Student: The target is the biofilm growth-associated repressor from Alphaproteobacteria: MSDTSSLHDRARPVADLLKTLSHPARLVIACALAEQARSVGELEQALDIHQPALSRHLALLRTARIVSCRRDGQSMVYHLSDDKTGQLIMALHGIFCAPEATS

The starting nanobody, numbered sequentially, is: QVQLQESGGGLVQPGGSLRLSCIASGRTSSASLMGWFRQVPGKERTFVSGIFGKSGVTYYVNSVKGRFTISRDRAKNTVYLQMNSLKPEDTAVYYCAAPEGLLDWEYWGQGTQVTVSS

Structure prediction before any mutation:
Amino acid sequence: MSDTSSLHDRARPVADLLKTLSHPARLVIACALAEQARSVGELEQALDIHQPALSRHLALLRTARIVSCRRDGQSMVYHLSDDKTGQLIMALHGIFCAPEATS
Amino acid sequence: QVQLQESGGGLVQPGGSLRLSCIASGRTSSASLMGWFRQVPGKERTFVSGIFGKSGVTYYVNSVKGRFTISRDRAKNTVYLQMNSLKPEDTAVYYCAAPEGLLDWEYWGQGTQVTVSS
């Protein structure tokens, strides 16, 4: 049954996601991970975000369930937890990085 | 440096289908985000669909969801946009695009005209 309580329950996880992504560093980490899974070293190199800040941001993203990690040999590899976050990232690219007319 | 070339546009009747292609050349690094935009005369380009290179995650604006499908052939460095159930409001010049970094759409093709009319 649809009501105002149901609307707030559906909005809460989206609001939490947006709150976590509101930091520029965490946003660009999410963007890089939407493209492909990456190790911590690959993220440092790609984003020029230094330790210990990178580990702190990854911990916050993990706690918010935005990213997950897996062991790949000796490395920990991070990836987005689900396709919905990747789709949000793509939408932001299309909306805010949309081009001016070329010619 | 990346160069993009679109093809596959044309004139179709409402309800028809077209498949657009975008061939990328000049880049030797790993796959990147690719996108399709469209532009109606007198208006700004608008995003239509995108695909991430490695993860393969896709996105569609609501007006084309369920009708358009973006896909990628890594071996050919080609991105496709299959457009089904075309409507007159889909009439536009379609551009493929690729970013240089994570945010800015730096590289563009010349565009291919799609016209949907009876």

Tutor: Every structure and effect on binding here is computed rather than measured.

Student: In the first trial, do binder edits S32G and F52W make the association less stable?

Tutor: No, predicted stability rises, and a confident pose appears where there was none. In CDR2, Trp52 rests against target Ala34, Glu35, Gly86, Ile89 and Met90 and hydrogen-bonds to Gly86's backbone, which phenylalanine's ring cannot do. Gly32 in CDR1 only grazes target Glu35. Both edits stay, though their contributions cannot be separated.

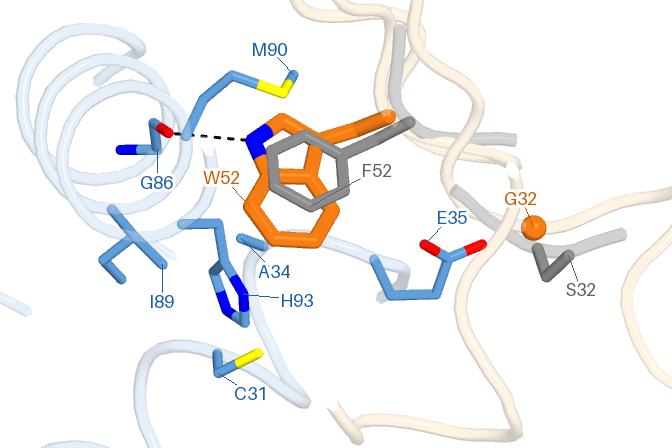
F52W and S32G near target Glu35, Gly86 and Met90, with old side chains gray, new ones orange and target residues blue. Dashes in these pictures mark polar contacts in a single prediction; the description keeps to bonds found in a majority of the models.

Student: Would S29D, A31I, L33I and L102F tighten or loosen the grip?

Tutor: Tighten it, the predictions say. In CDR3, Leu102 met target Cys31 and Ala32; Phe102 reaches Leu27, Cys31 and His93. In CDR1, Ile33 keeps target Met90 and adds His93, Asp29 makes no lasting contact, and Ile31 still skims Glu35. Broader nonpolar packing may outweigh the loss of backbone hydrogen bonds to Glu35. All four enter the current lead.

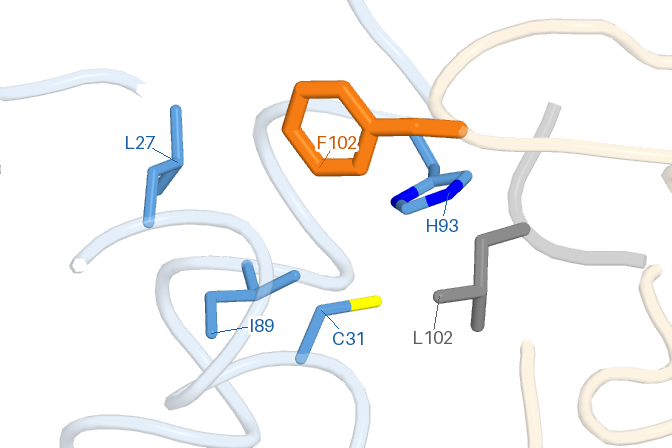
L102F near target Leu27, Cys31 and His93, with the old binder laid onto the new pose.

Student: Say whether V57L with D104A raises binding.

Tutor: It doesn't; predicted binding falls. Leu57 in CDR2 adds target Gly86 to valine's Asp83 and Gln87 contacts. In CDR3, Asp104 brushed target Ala98, whereas Ala104 brushes Cys97, and neighboring Leu103 loses target Leu92. The current lead stands.

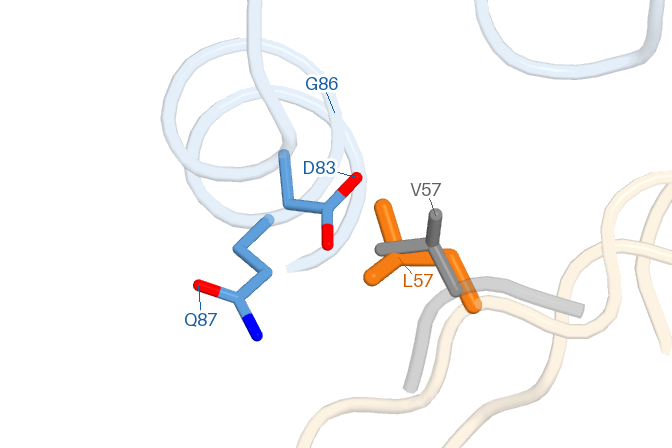
V57L beside target Asp83, Gly86 and Gln87.

Student: Does D104A alone reduce the hold?

Tutor: Yes, the predicted hold drops sharply. Ala104 settles against target Cys97, but binder Phe37 loses that residue, and Phe102 trades target Leu27 and His93 for Ala32. Aspartate hardly touched the target, so it may instead support the loop's shape. The milder loss last time suggests V57L was helping.

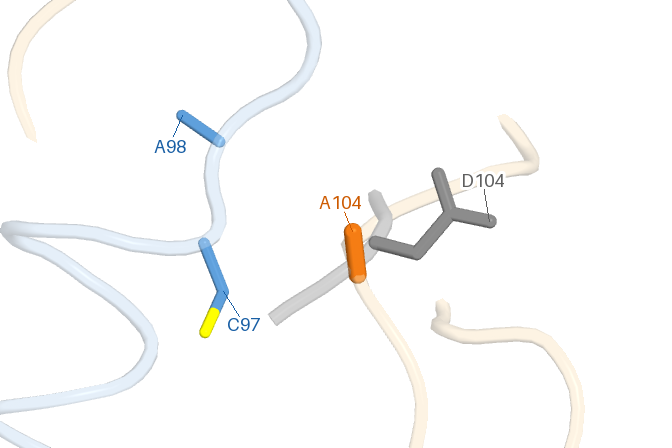
D104A near target Cys97 and Ala98.

Student: Is binding diminished with I33V, V57T, G101Q and L103R?

Tutor: Yes, the predicted loss is large. Leu103 lay against target Leu92, His93 and Phe96; Arg103 keeps only a backbone hydrogen bond to His93. A charged group probably suits that largely nonpolar patch poorly. Yet the other edits also shed contacts: Val33 and Gln101 lose target His93, and Thr57 loses Gln87 while hydrogen-bonding to Asp83.

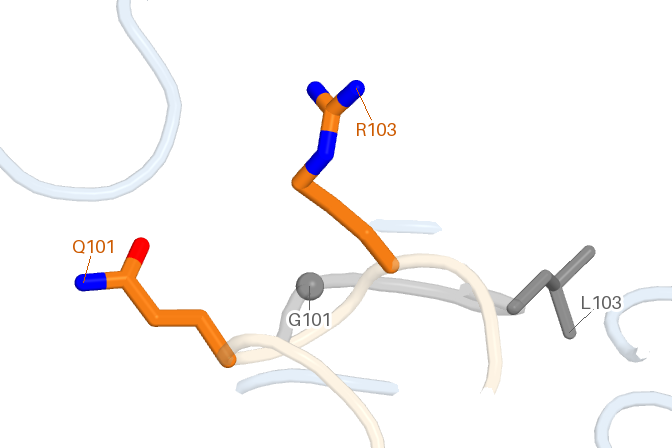
L103R and G101Q, with the old binder laid onto the new pose and no target residue close enough to draw.

Student: With I31V, T58K, Y59N and L103R, would the complex be more or less stable?

Tutor: Far less stable in the prediction, with no reliable pose. In CDR2, Thr58's backbone bonded to target Gln87, and Tyr59 covered Gln87, Met90 and Ala91. Losing that ring along with Leu103 plausibly strips away too much packing.

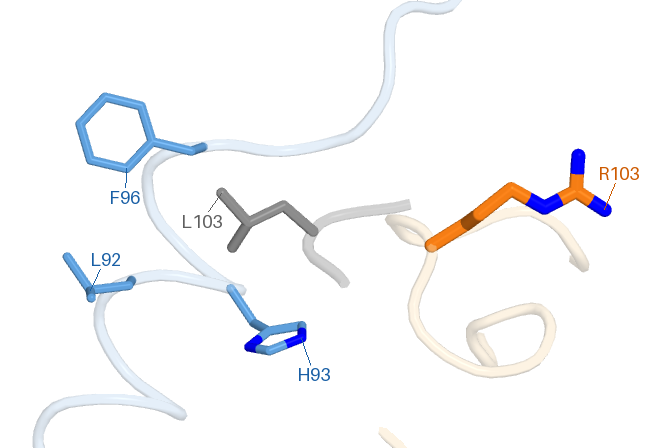
L103R near target Leu92, His93 and Phe96, laid onto the earlier pose.

Student: Do S55N and D104A make the association less stable?

Tutor: Yes, predicted stability collapses, leaving the placement uncertain. Ser55 in CDR2 hydrogen-bonded to the backbones of target Ala34 and Glu35. D104A was already costly alone, so asparagine's share is unclear.

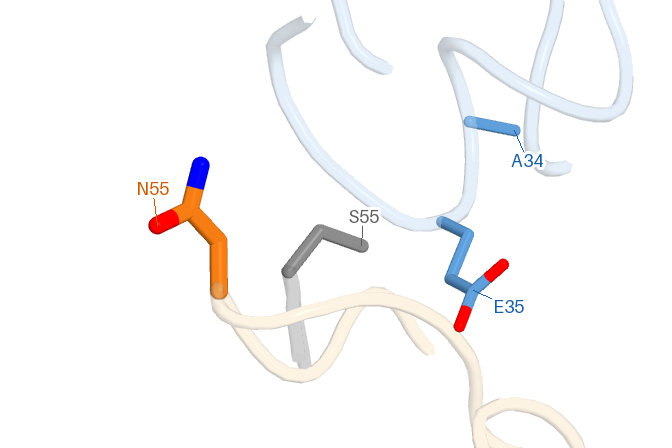
S55N near target Ala34 and Glu35, laid onto the earlier pose.

Student: Would W52L, P99G, F102L and L103W tighten or loosen the grip?

Tutor: Loosen it greatly, as modelled, and no clear pose survives. Binder Pro99 had no lasting contact, but Trp52 and Phe102 both lay against target Cys31. Leucines may underfill their sites, while tryptophan may crowd Leu103's.

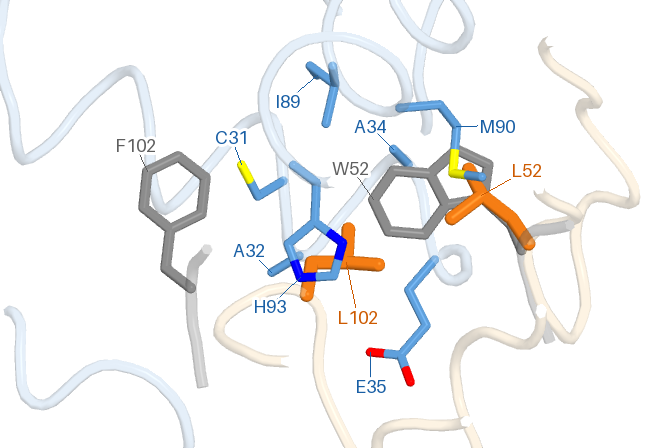
W52L and F102L near target Cys31, Met90 and His93.

Student: Say whether G32L with I51P raises binding.

Tutor: It doesn't; predicted binding plunges, without a dependable pose. Gly32 only grazed target Glu35, and Ile51 in CDR2 only grazed Met90, so lost contacts explain little. Leucine may not fit, or proline may distort the strand preceding Trp52.

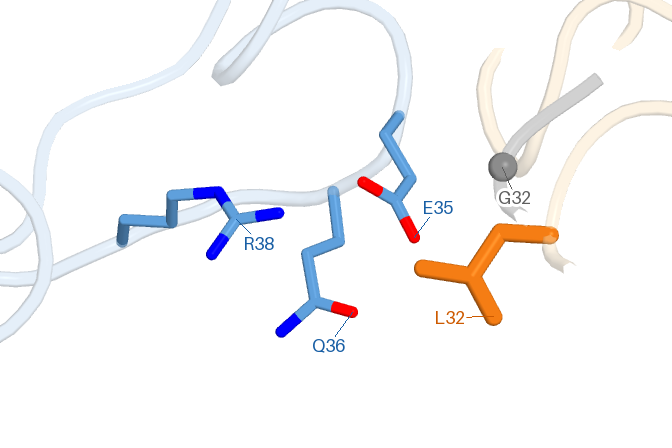
G32L near target Glu35, Gln36 and Arg38, laid onto the earlier pose.

Student: Do I31S, G32N, Y59F and D104N reduce the hold?

Tutor: Yes, the modelled hold is far weaker and the pose unresolved. Phe59 retains the ring that met target Met90, dropping only a hydroxyl. Binder Gly32 again gains a side chain and Asp104 again loses its charge; either could matter, but neither is isolated.

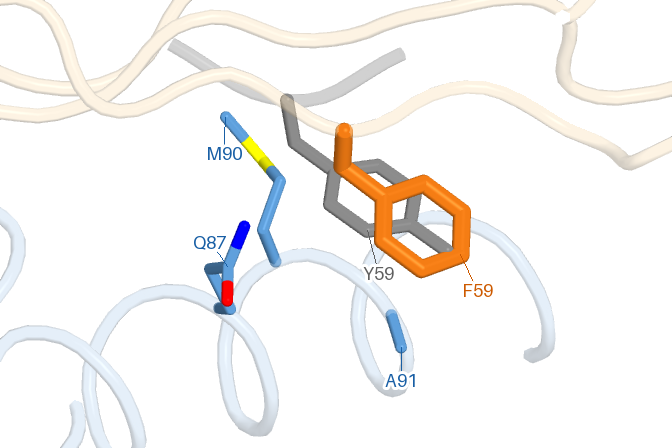
Y59F beside target Gln87, Met90 and Ala91.

Student: Is binding diminished with I33L, G50N, I51L and S55Y?

Tutor: Yes, severely, by prediction, with no trustworthy placement. Binder Ile33, Gly50 and Ile51 all bordered target Met90, so reshaping them may disturb its surroundings. Tyrosine may also be too bulky where Ser55 approached the target's backbone.

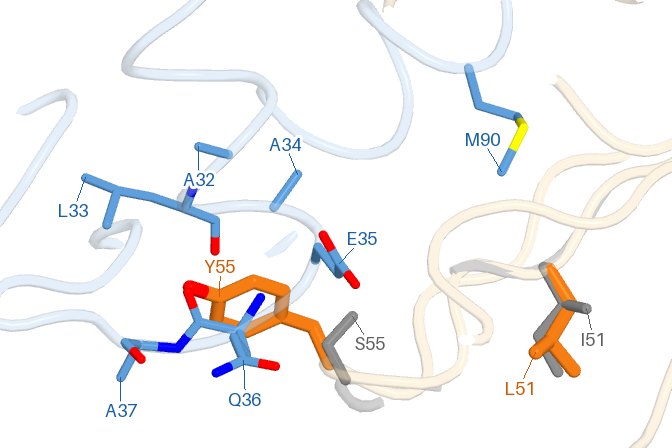
S55Y and I51L near target Ala34, Glu35 and Met90, laid onto the earlier pose.

Student: With I33T, K54S, P99Q and F102T, would the complex be more or less stable?

Tutor: Much less stable, as computed, and the pose becomes uncertain. Lys54 in CDR2 touched and hydrogen-bonded to target Gln36, which serine may not reach. Small, polar threonines probably replace Ile33 and Phe102 poorly around target His93. The current lead is still the second trial's design.

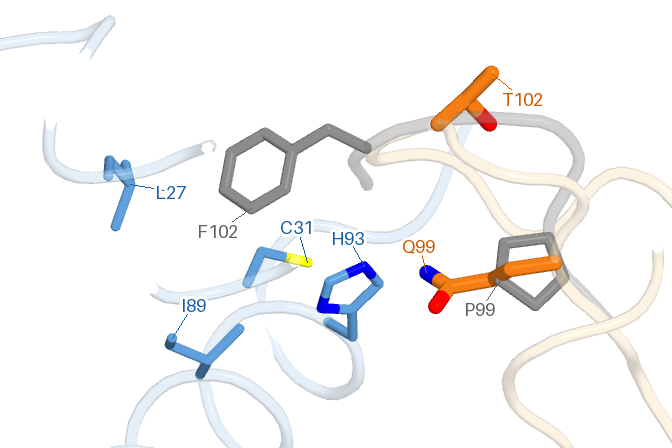
F102T and P99Q with target Leu27, Cys31 and His93, laid onto the earlier pose.

Student: Do V57L and P99G make the association less stable?

Tutor: No, it is predicted to be more stable. The longer Leu57 again adds target Gly86 to Asp83 and Gln87, consistent with its earlier apparent benefit. Gly99, like proline, makes no lasting contact, though it may let CDR3 relax. Binder Trp52 gains target His93, while Phe102 loses Leu27. Both edits join the current lead.

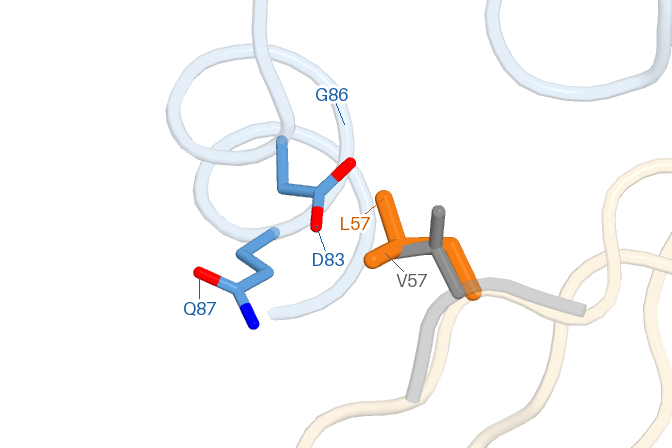
V57L beside target Asp83, Gly86 and Gln87.

Student: Would S55N alone tighten or loosen the grip?

Tutor: Loosen it, in the prediction. Asn55 keeps serine's hydrogen bonds to the backbones of target Ala34 and Glu35, so the contacts don't explain the loss. Serine stays.

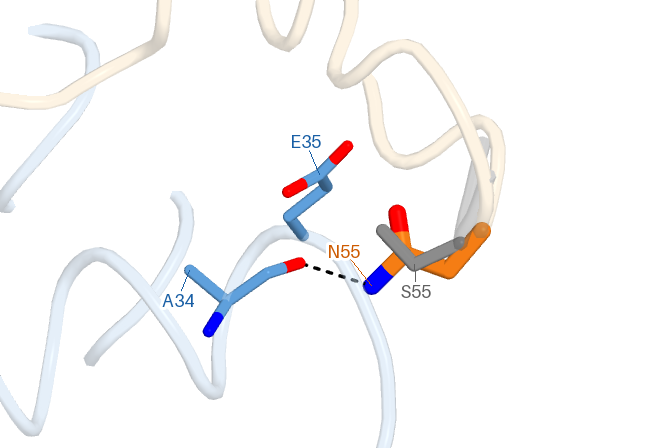
S55N beside target Ala34 and Glu35.

Student: Say whether W52T with F102L raises binding.

Tutor: It doesn't; computed binding falls steeply, with no convincing pose. Trp52 spanned the target from Cys31 to Met90 and His93, while Phe102 met Cys31, Ala32 and Leu47. Leu102 was tolerated in the first trial, which casts suspicion on losing tryptophan, without proving it.

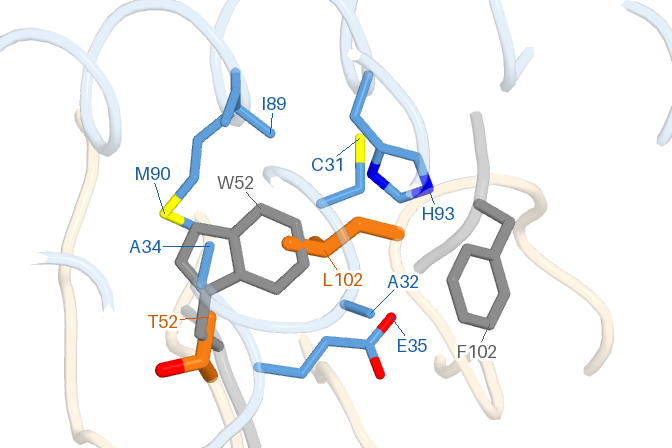
W52T and F102L near target Cys31, Met90 and His93.

Student: Does G53W reduce the hold?

Tutor: No, the predicted hold becomes firmer. Gly53 in CDR2 had no lasting contact, whereas Trp53 hydrogen-bonds to target Glu35 through its own backbone. Its ring shows no packing on the target, so it may help by shaping the loop. The edit stays.

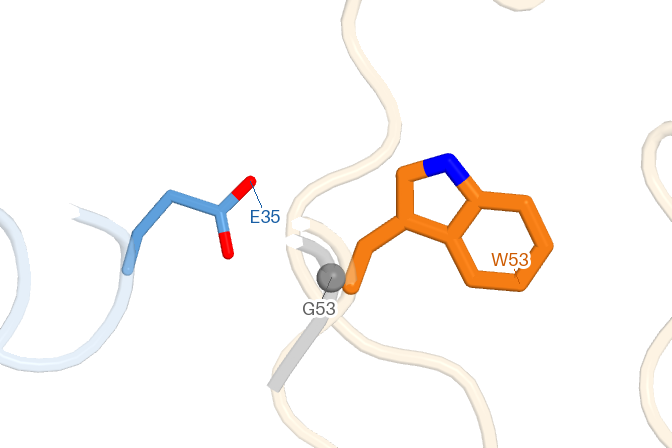
G53W beside target Glu35.

Student: Which design comes out best?

Tutor: That last one, predicted to bind far better than the start. It carries S29D, A31I, S32G, L33I, F52W, G53W, V57L, P99G and L102F: QVQLQESGGGLVQPGGSLRLSCIASGRTDSIGIMGWFRQVPGKERTFVSGIWWKSGLTYYVNSVKGRFTISRDRAKNTVYLQMNSLKPEDTAVYYCAAGEGFLDWEYWGQGTQVTVSS

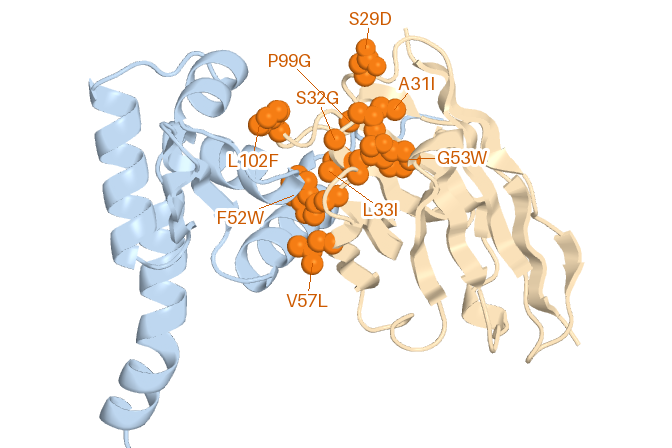
The final complex, target pale blue and binder pale orange, with side chains that differ from the start as orange spheres.

Student: What does this target want from a binder?

Tutor: The predictions favor aromatic and aliphatic side chains over its helices, especially around target Cys31, Met90 and His93. Binder Trp52 bridges those three, with Phe102 and Leu103 also covering Cys31, and Ile33, Phe47, Tyr59 and Trp105 surrounding Met90. Leu57 extends the packing toward target Gly86. At the edge, they favor hydrogen bonds from binder Trp53, Lys54 and compact Ser55 to target Ala34 and Glu35.

The clearest edits to avoid are D104A and S55N, each unfavorable alone. On evidence from combined edits only, the predictions also discourage shrinking binder Trp52 or Phe102, charging Leu103, or enlarging Gly32.